# Mutating a helical minibinder against UPF0235 protein GEU89_05420

The starting design was a 77-residue helical minibinder set against UPF0235 protein GEU89_05420 from Rhodospirillales. All structures and changes in binding described here were computed, not measured.

Target sequence: MGSDGSPFRAARDGLLVDIRLQPGASRVQVDGLAVLDDGVTVLKVRVTEPPEDGKANAALIKLLAKAWKLPKSSLTLVAGHSDRRKTLAVAGEPAELLCDLQHWLAALD

Starting design: SFFELLTEEDRRYFEINKRWIREAAKEKSIEEIKEMRKDYIAFYASEEYPEDYGNPNYRAYGRLYIKLFDEILKERQ

Predicted structure:
Amino acid sequence: MGSDGSPFRAARDGLLVDIRLQPGASRVQVDGLAVLDDGVTVLKVRVTEPPEDGKANAALIKLLAKAWKLPKSSLTLVAGHSDRRKTLAVAGEPAELLCDLQHWLAALD
Amino acid sequence: SFFELLTEEDRRYFEINKRWIREAAKEKSIEEIKEMRKDYIAFYASEEYPEDYGNPNYRAYGRLYIKLFDEILKERQ
Repeated sequence: MGSDGSPFRAARDGLLVDIRLQPGASRVQVDGLAVLDDGVTVLKVRVTEPPEDGKANAALIKLLAKAWKLPKSSLTLVAGHSDRRKTLAVAGEPAELLCDLQHWLAALD
Repeated sequence: SFFELLTEEDRRYFEINKRWIREAAKEKSIEEIKEMRKDYIAFYASEEYPEDYGNPNYRAYGRLYIKLFDEILKERQ
């Protein structure tokens, strides 16, 4: 569950990441963590692209792939394509991804 | 085929991502699957970013995902 203070969940084929995306923002930024009403911890992200036609989702993947130094091909949205609340799947070795992304998160700000 | 244009690593990612997408689609309506497909078309049509310009793996990957969604939609009909 994402209720343990982490937006990252290990899975068989990689990592799942819970995200809240704000499209149409004044600037691109990873804002850090938030805990939603149901207790799920998410990574808050802003992009300048509008939500229409998948533009904000594409910008989200490009931003996070660059931030995580991962191939864009390893990232895919699996839930929430029309919702601000999204689940992103990251293909790879679960333990290595979790370690790397938790270090990235700790260094954020 | 476009699959054969991918590197070994990209083929591995595609197979993993295919499993993720098919599992997610099981709980979605036809309309929701069409929305997922629209997102993937927009993502792989965004060739305006310089790092993706002329990258054969990027275009091959996009066409493979579009084909995957077309297969999923056909199976639901």

On binder helix 1, Asp10, Tyr13 and Asn17 gathered around target Ser73, Arg19 formed a salt bridge with target Asp13, and Trp20 lay against a patch including target Leu16 and Ala89. Helix 2 ran past target His81 and Asn57, placing binder Phe43 against target Ala58, Ile61 and Lys72. On helix 3, Glu51 and Asp52 paired with target Lys62 and Lys72, respectively. Helix 4 rested Tyr58 and Tyr61 against target Lys72 and Ser73. This design was the first baseline.

## Trial 1: Y13K + E51Q

Y13K + E51Q scored below the baseline. Binder Tyr13 had covered target Pro71, Ser73, Ser74 and Ala91, while binder Glu51 had paired with target Lys62. The variant could not be placed reliably, so its contacts were unknown. Losing either the ring or the negative charge could have been responsible.

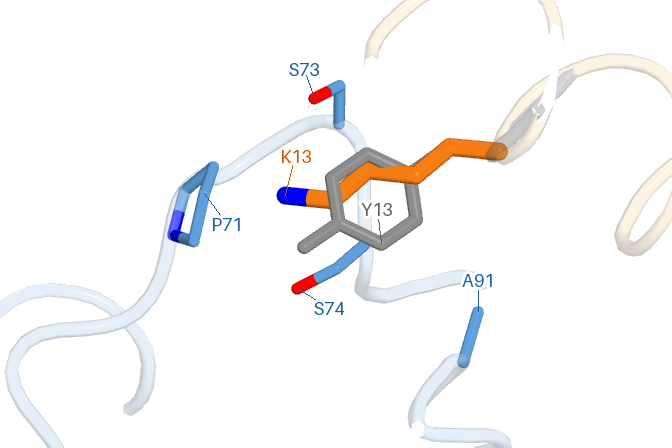
Y13K, with the variant laid onto the earlier pose, showing the old side chain in gray, the new in orange, and target Pro71, Ser73, Ser74 and Ala91 in blue. These views use one predicted model apiece and draw its polar contacts as dashes; the text follows the consensus of the predictions, so the two can differ.

## Trial 2: D10L

D10L brought a predicted loss. The helix 1 aspartate had hydrogen-bonded to target Ser73, which a leucine side chain cannot do. A polar group may suit this spot better, but there was no dependable pose to check that against.

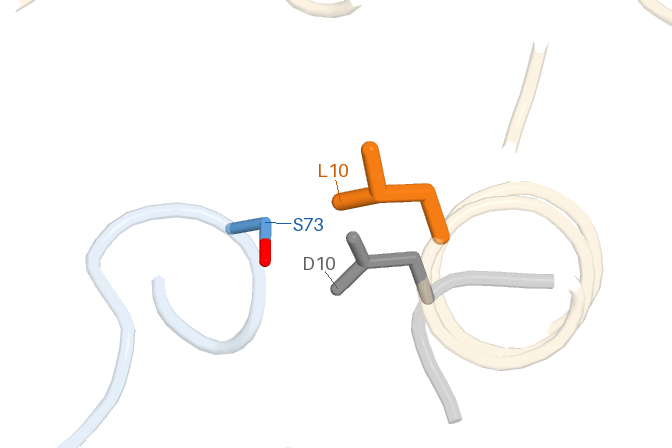
D10L beside target Ser73.

## Trial 3: Y13L + F43L

Y13L + F43L scored about level with the baseline and was not kept. Binder Leu13 reached only target Ser74, and binder Leu43 held target Ala58 and Ile61 but not Lys72. Nearby, binder Asp10 lost its hydrogen bond to target Ser73, while binder Asn17 gained one to target Thr76. The mutations could have been individually neutral or could have offset each other.

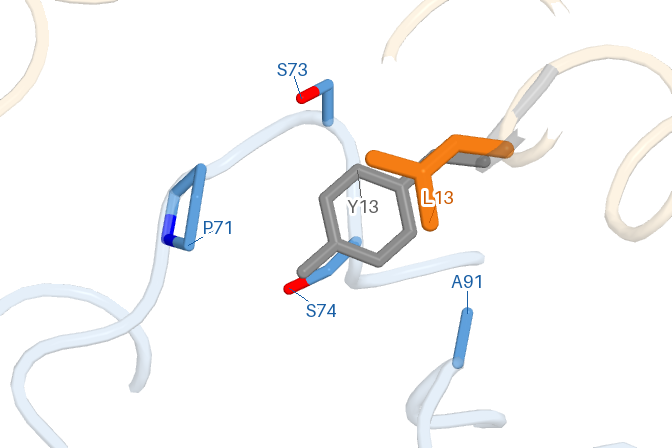
Y13L with target Pro71, Ser73, Ser74 and Ala91.

## Trial 4: F43L

With F43L alone, the modelled interface improved, and the variant became the baseline. The helix 2 leucine kept the phenylalanine's contacts with target Ala58, Ile61 and Lys72 and added Lys62. Binder Trp20 also exchanged target Ala11 and Leu16 for Gly14, Val90 and Ala91. A smaller aliphatic side chain may seat better against this target helix than a rigid ring. The result also suggested that Y13L had cancelled the benefit in trial 3.

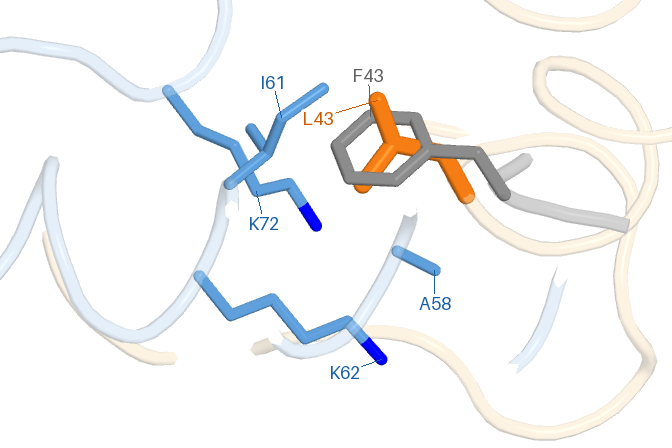
F43L among target Ala58, Ile61, Lys62 and Lys72.

## Trial 5: N17Q

N17Q produced a large predicted loss. Binder Asn17, on helix 1, had hydrogen-bonded to the backbone of target Ser73, and the variant had no trustworthy placement. Glutamine carries the same amide one methylene farther out, so side-chain length was the likely problem.

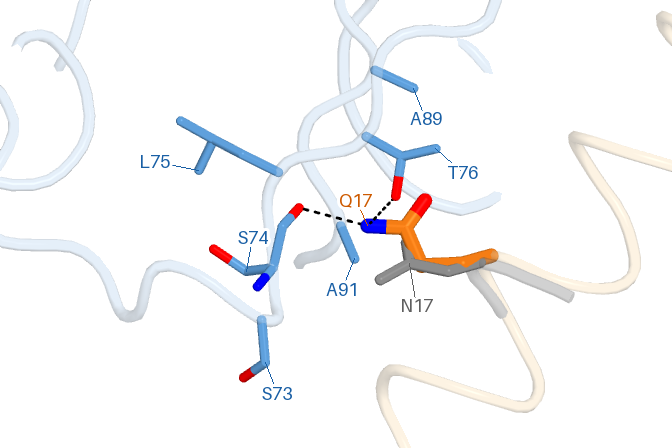
N17Q near target Ser73, Ser74, Leu75 and Thr76.

## Trial 6: D39T

D39T scored above the baseline and was carried forward. The helix 2 aspartate had touched and hydrogen-bonded to target Asn57 and His81. Threonine kept only the interactions with Asn57, while binder Tyr40 regained a hydrogen bond to the backbone of target Leu77, seen in the starting design. A small neutral hydroxyl may serve here at a lower cost than a carboxylate, which is hard to strip of water.

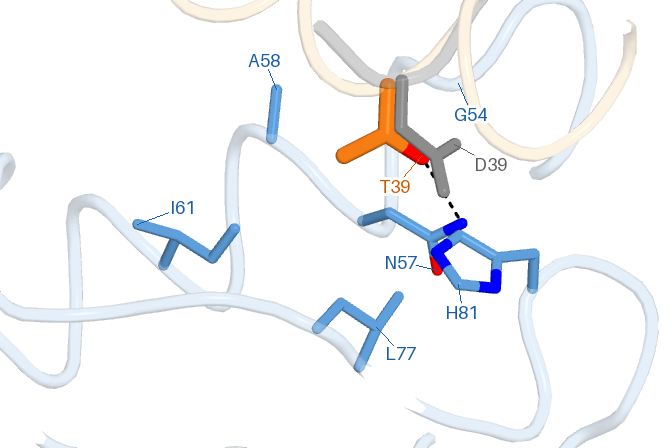
D39T with target Asn57, Leu77 and His81.

## Trial 7: W20N + T39Q

The modelled interface deteriorated sharply with W20N + T39Q. Binder Trp20 had spread across target Asp13, Gly14, Val78, Ala89, Val90 and Ala91, whereas asparagine only grazed Val78 and Ala89. Binder Gln39 reached target Asn57, Leu77 and His81 but lacked threonine's hydrogen bond, and the bond from binder Tyr40 to target Leu77 also disappeared. Uncovering the largely nonpolar patch beneath the tryptophan was a plausible cause, though either mutation could have contributed.

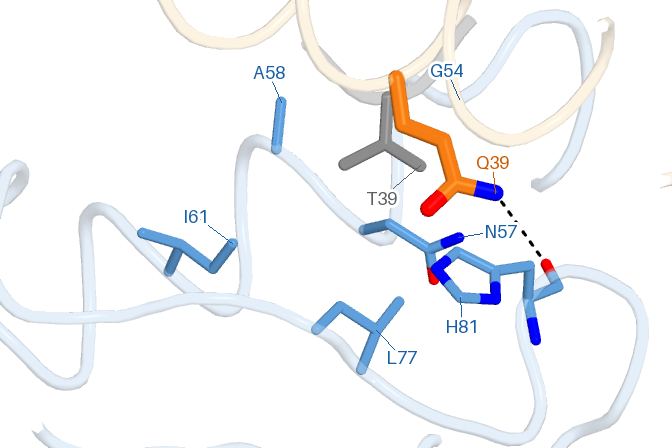
T39Q with target Asn57, Leu77 and His81.

## Trial 8: Y13I + D52N

Y13I + D52N gave a predicted gain, and both mutations entered the baseline. Of the tyrosine's partners, binder Ile13 retained only target Ala91. Binder Asp52 had by now been merely resting against target Lys72, and asparagine formed a hydrogen bond to it.

Elsewhere, binder Tyr44 met target Lys72, binder Tyr49 met target Ala58, and binder Glu51 recovered its salt bridge to target Lys62. Binder Asp10 and Ile16 lost their links to target Ser73 and Ala91, respectively. Closer engagement around helix 3 may have outweighed the losses along helix 1, but neither mutation could be credited alone.

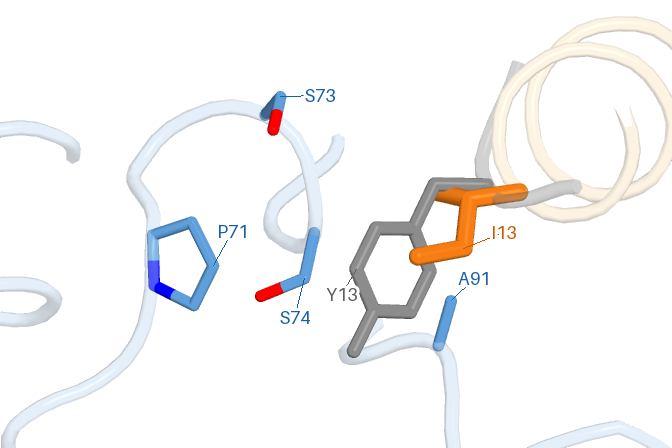
Y13I with target Pro71, Ser73, Ser74 and Ala91.

## Trial 9: W20A + M36L

W20A + M36L scored far below the baseline. Binder Ala20 only brushed target Val78, leaving the tryptophan's broad footprint uncovered. On helix 2, Leu36 kept methionine's contact with target His81 and added target Leu77. Both variants lacking binder Trp20 thus suffered large predicted losses, pointing to the importance of its ring, although neither isolated it.

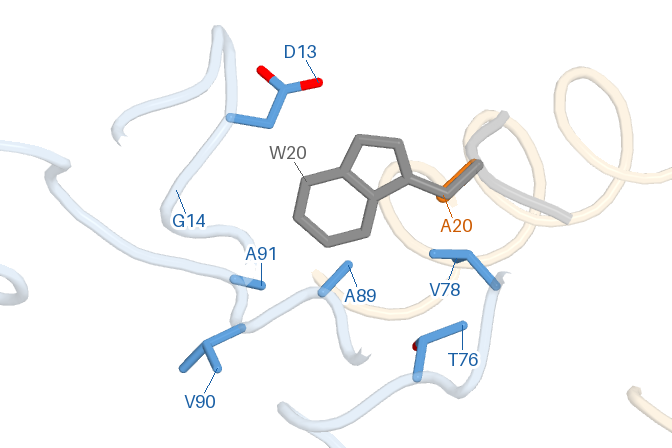
W20A over target Asp13, Gly14, Val78, Ala89, Val90 and Ala91.

## Trial 10: E35I + K38A

E35I + K38A left predicted binding essentially unchanged, and the baseline stood. On helix 2, Glu35 had scarcely reached target Ser82, and isoleucine lay against target His81 instead. Binder Ala38 still touched target Asp53 but could not form lysine's salt bridge. Either these interactions mattered little or their effects balanced.

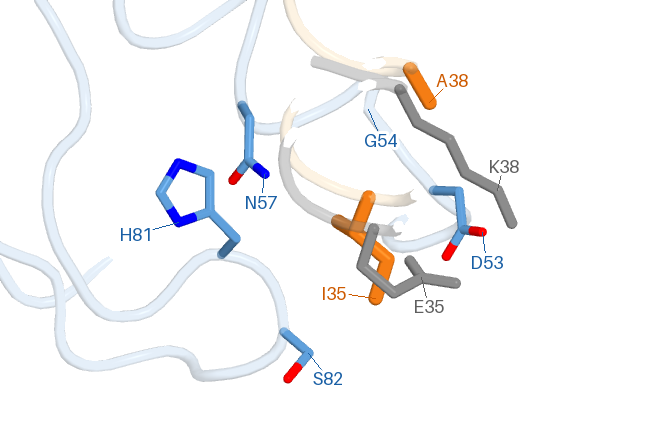
E35I + K38A near target Asp53, His81 and Ser82.

## Trial 11: Y61I

Y61I led to a predicted loss. The helix 4 tyrosine had leaned on target Ser73, which isoleucine hardly reached, and binder Tyr49 lost contact with target Ala58. The shorter, branched side chain probably could not span the gap that the ring had filled.

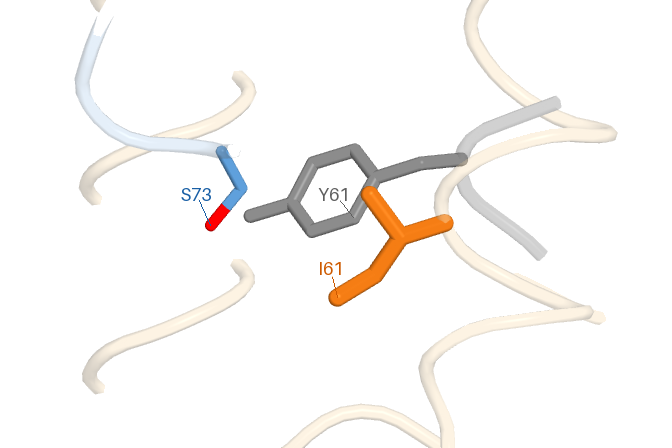
Y61I beside target Ser73.

## Trial 12: E51L

With E51L, the modelled interface deteriorated. Binder Glu51 had formed salt bridges with target Lys62 and Lys72, while leucine found no lasting partner. Binder Tyr49 also came away from target Ala58 and Lys62, and binder Asn52 lost its bond to target Lys72, although binder Leu43 picked up target Lys62. A negative charge between the lysines appeared to help hold this region in place.

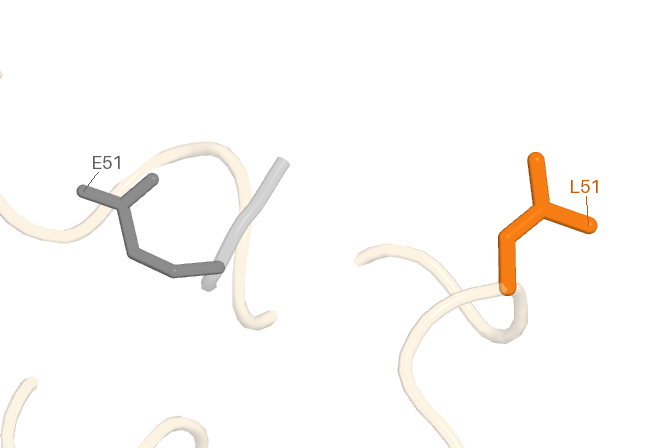
E51L, with the old binder laid onto the new pose and no target residue close enough to draw.

## Trial 13: K38A

K38A alone gave neither a predicted gain nor a loss and was not adopted. As in trial 10, the salt bridge to target Asp53 vanished while simple contact remained. The bridge apparently added little, perhaps because water competes well for charges at this target loop.

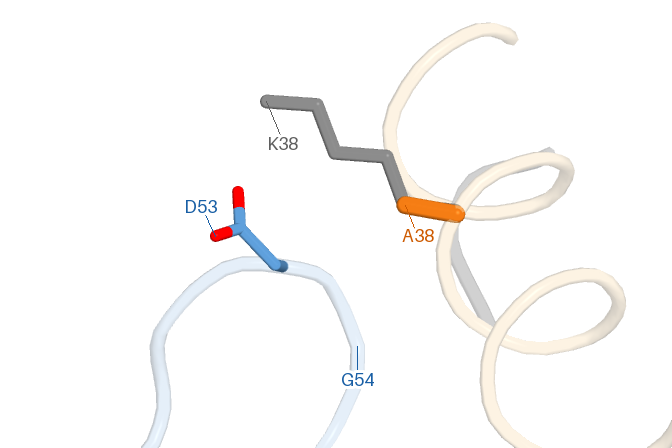
K38A beside target Asp53 and Gly54.

## Trial 14: A42Y

A42Y scored on a par with the baseline, which was retained. The helix 2 alanine had sat against target Gly54, whereas tyrosine reached target Lys55 and Ala58. There seemed to be room for a ring, but no net reward for adding one.

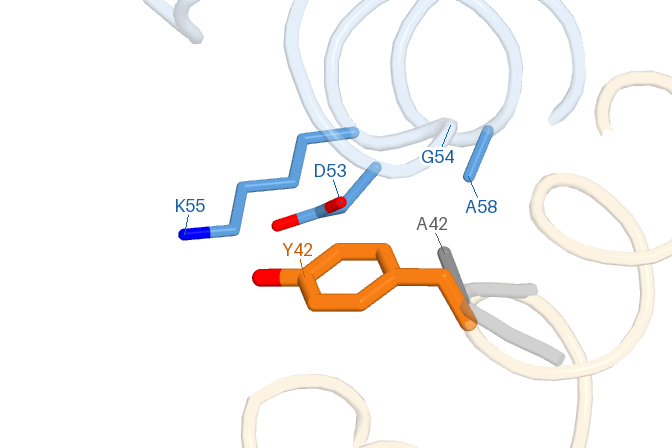
A42Y with target Asp53, Gly54, Lys55 and Ala58.

## Trial 15: Y65N

Y65N made no appreciable difference to predicted binding and was set aside. The helix 4 tyrosine had only skimmed target Thr76, and asparagine made no consistent contact. Binder Asp10 and Tyr61 gained hydrogen bonds to target Ser73, while binder Trp20, Lys38 and Tyr40 each lost an interaction. Position 65 appeared peripheral, with the surrounding shifts roughly cancelling.

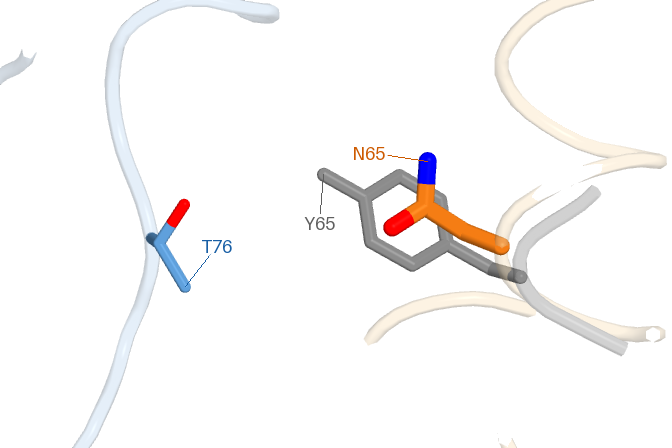
Y65N near target Thr76.

## Trial 16: N17Q + K38A

N17Q + K38A scored below the baseline. Binder Gln17 kept asparagine's hydrogen bonds to target Thr76 and the Ser73 backbone. Binder Ala38 again lacked the salt bridge to target Asp53, and binder Trp20 lost target Val78. Since K38A alone had been neutral and N17Q had been costly in trial 5, glutamine was the likelier cause. Its own contacts did not explain the loss, though accommodating its extra length may have disturbed the neighbouring tryptophan.

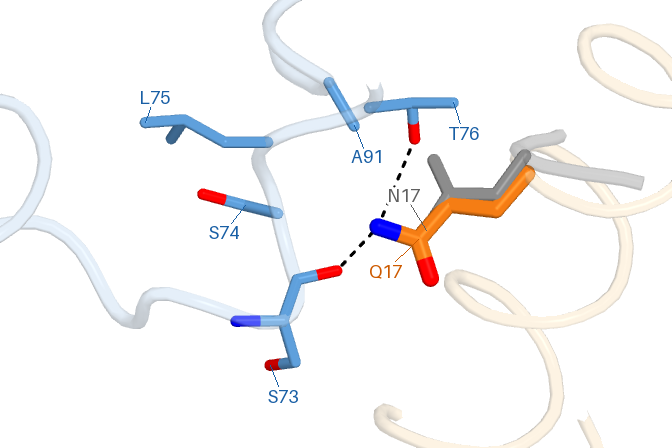
N17Q with target Ser73, Thr76 and Ala91.

## The final design

The best design was the baseline set in trial 8, carrying Y13I + D39T + F43L + D52N. It scored far above the starting design, and its interface was predicted with confidence.

Final design: SFFELLTEEDRRIFEINKRWIREAAKEKSIEEIKEMRKTYIALYASEEYPENYGNPNYRAYGRLYIKLFDEILKERQ

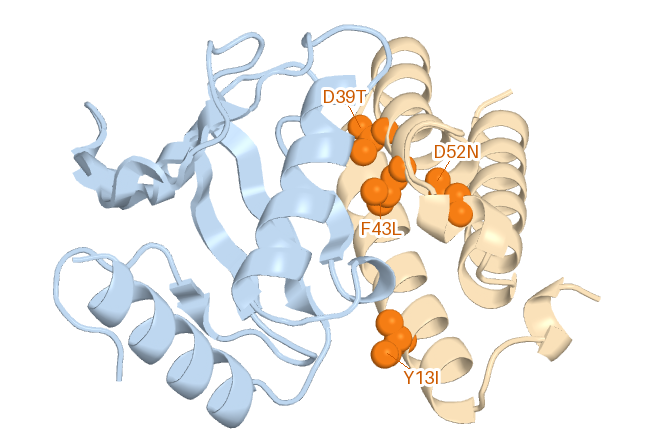
The whole final complex, with the target in pale blue, the binder in pale orange and side chains that differ from the start as orange spheres.

## What this target wants from a binder

On binder helix 1, the predictions favored tryptophan at position 20, covering the target strand residues Val78 and Ala89 to Ala91. Beside it, they favored the short amide of binder Asn17, bonded to target Thr76 and the Ser73 backbone.

On helix 2, they favored compact side chains at two positions, each supported by a single mutation: threonine at 39 to hydrogen-bond with target Asn57, and leucine at 43 to fit against target Ala58 and Ile61. Farther along, they favored glutamate at binder position 51, between target Lys62 and Lys72, and tyrosine at binder position 61, against target Ser73. Binder Ile13 and Asn52 were supported only as a pair.

Binder positions 35, 38, 42 and 65 tolerated the mutations tried without predicted benefit, so not every salt bridge or added contact counted. In the binder, the predictions argued against shrinking Trp20 or Tyr61, lengthening Asn17, and replacing Asp10 or Glu51 with a nonpolar side chain such as leucine.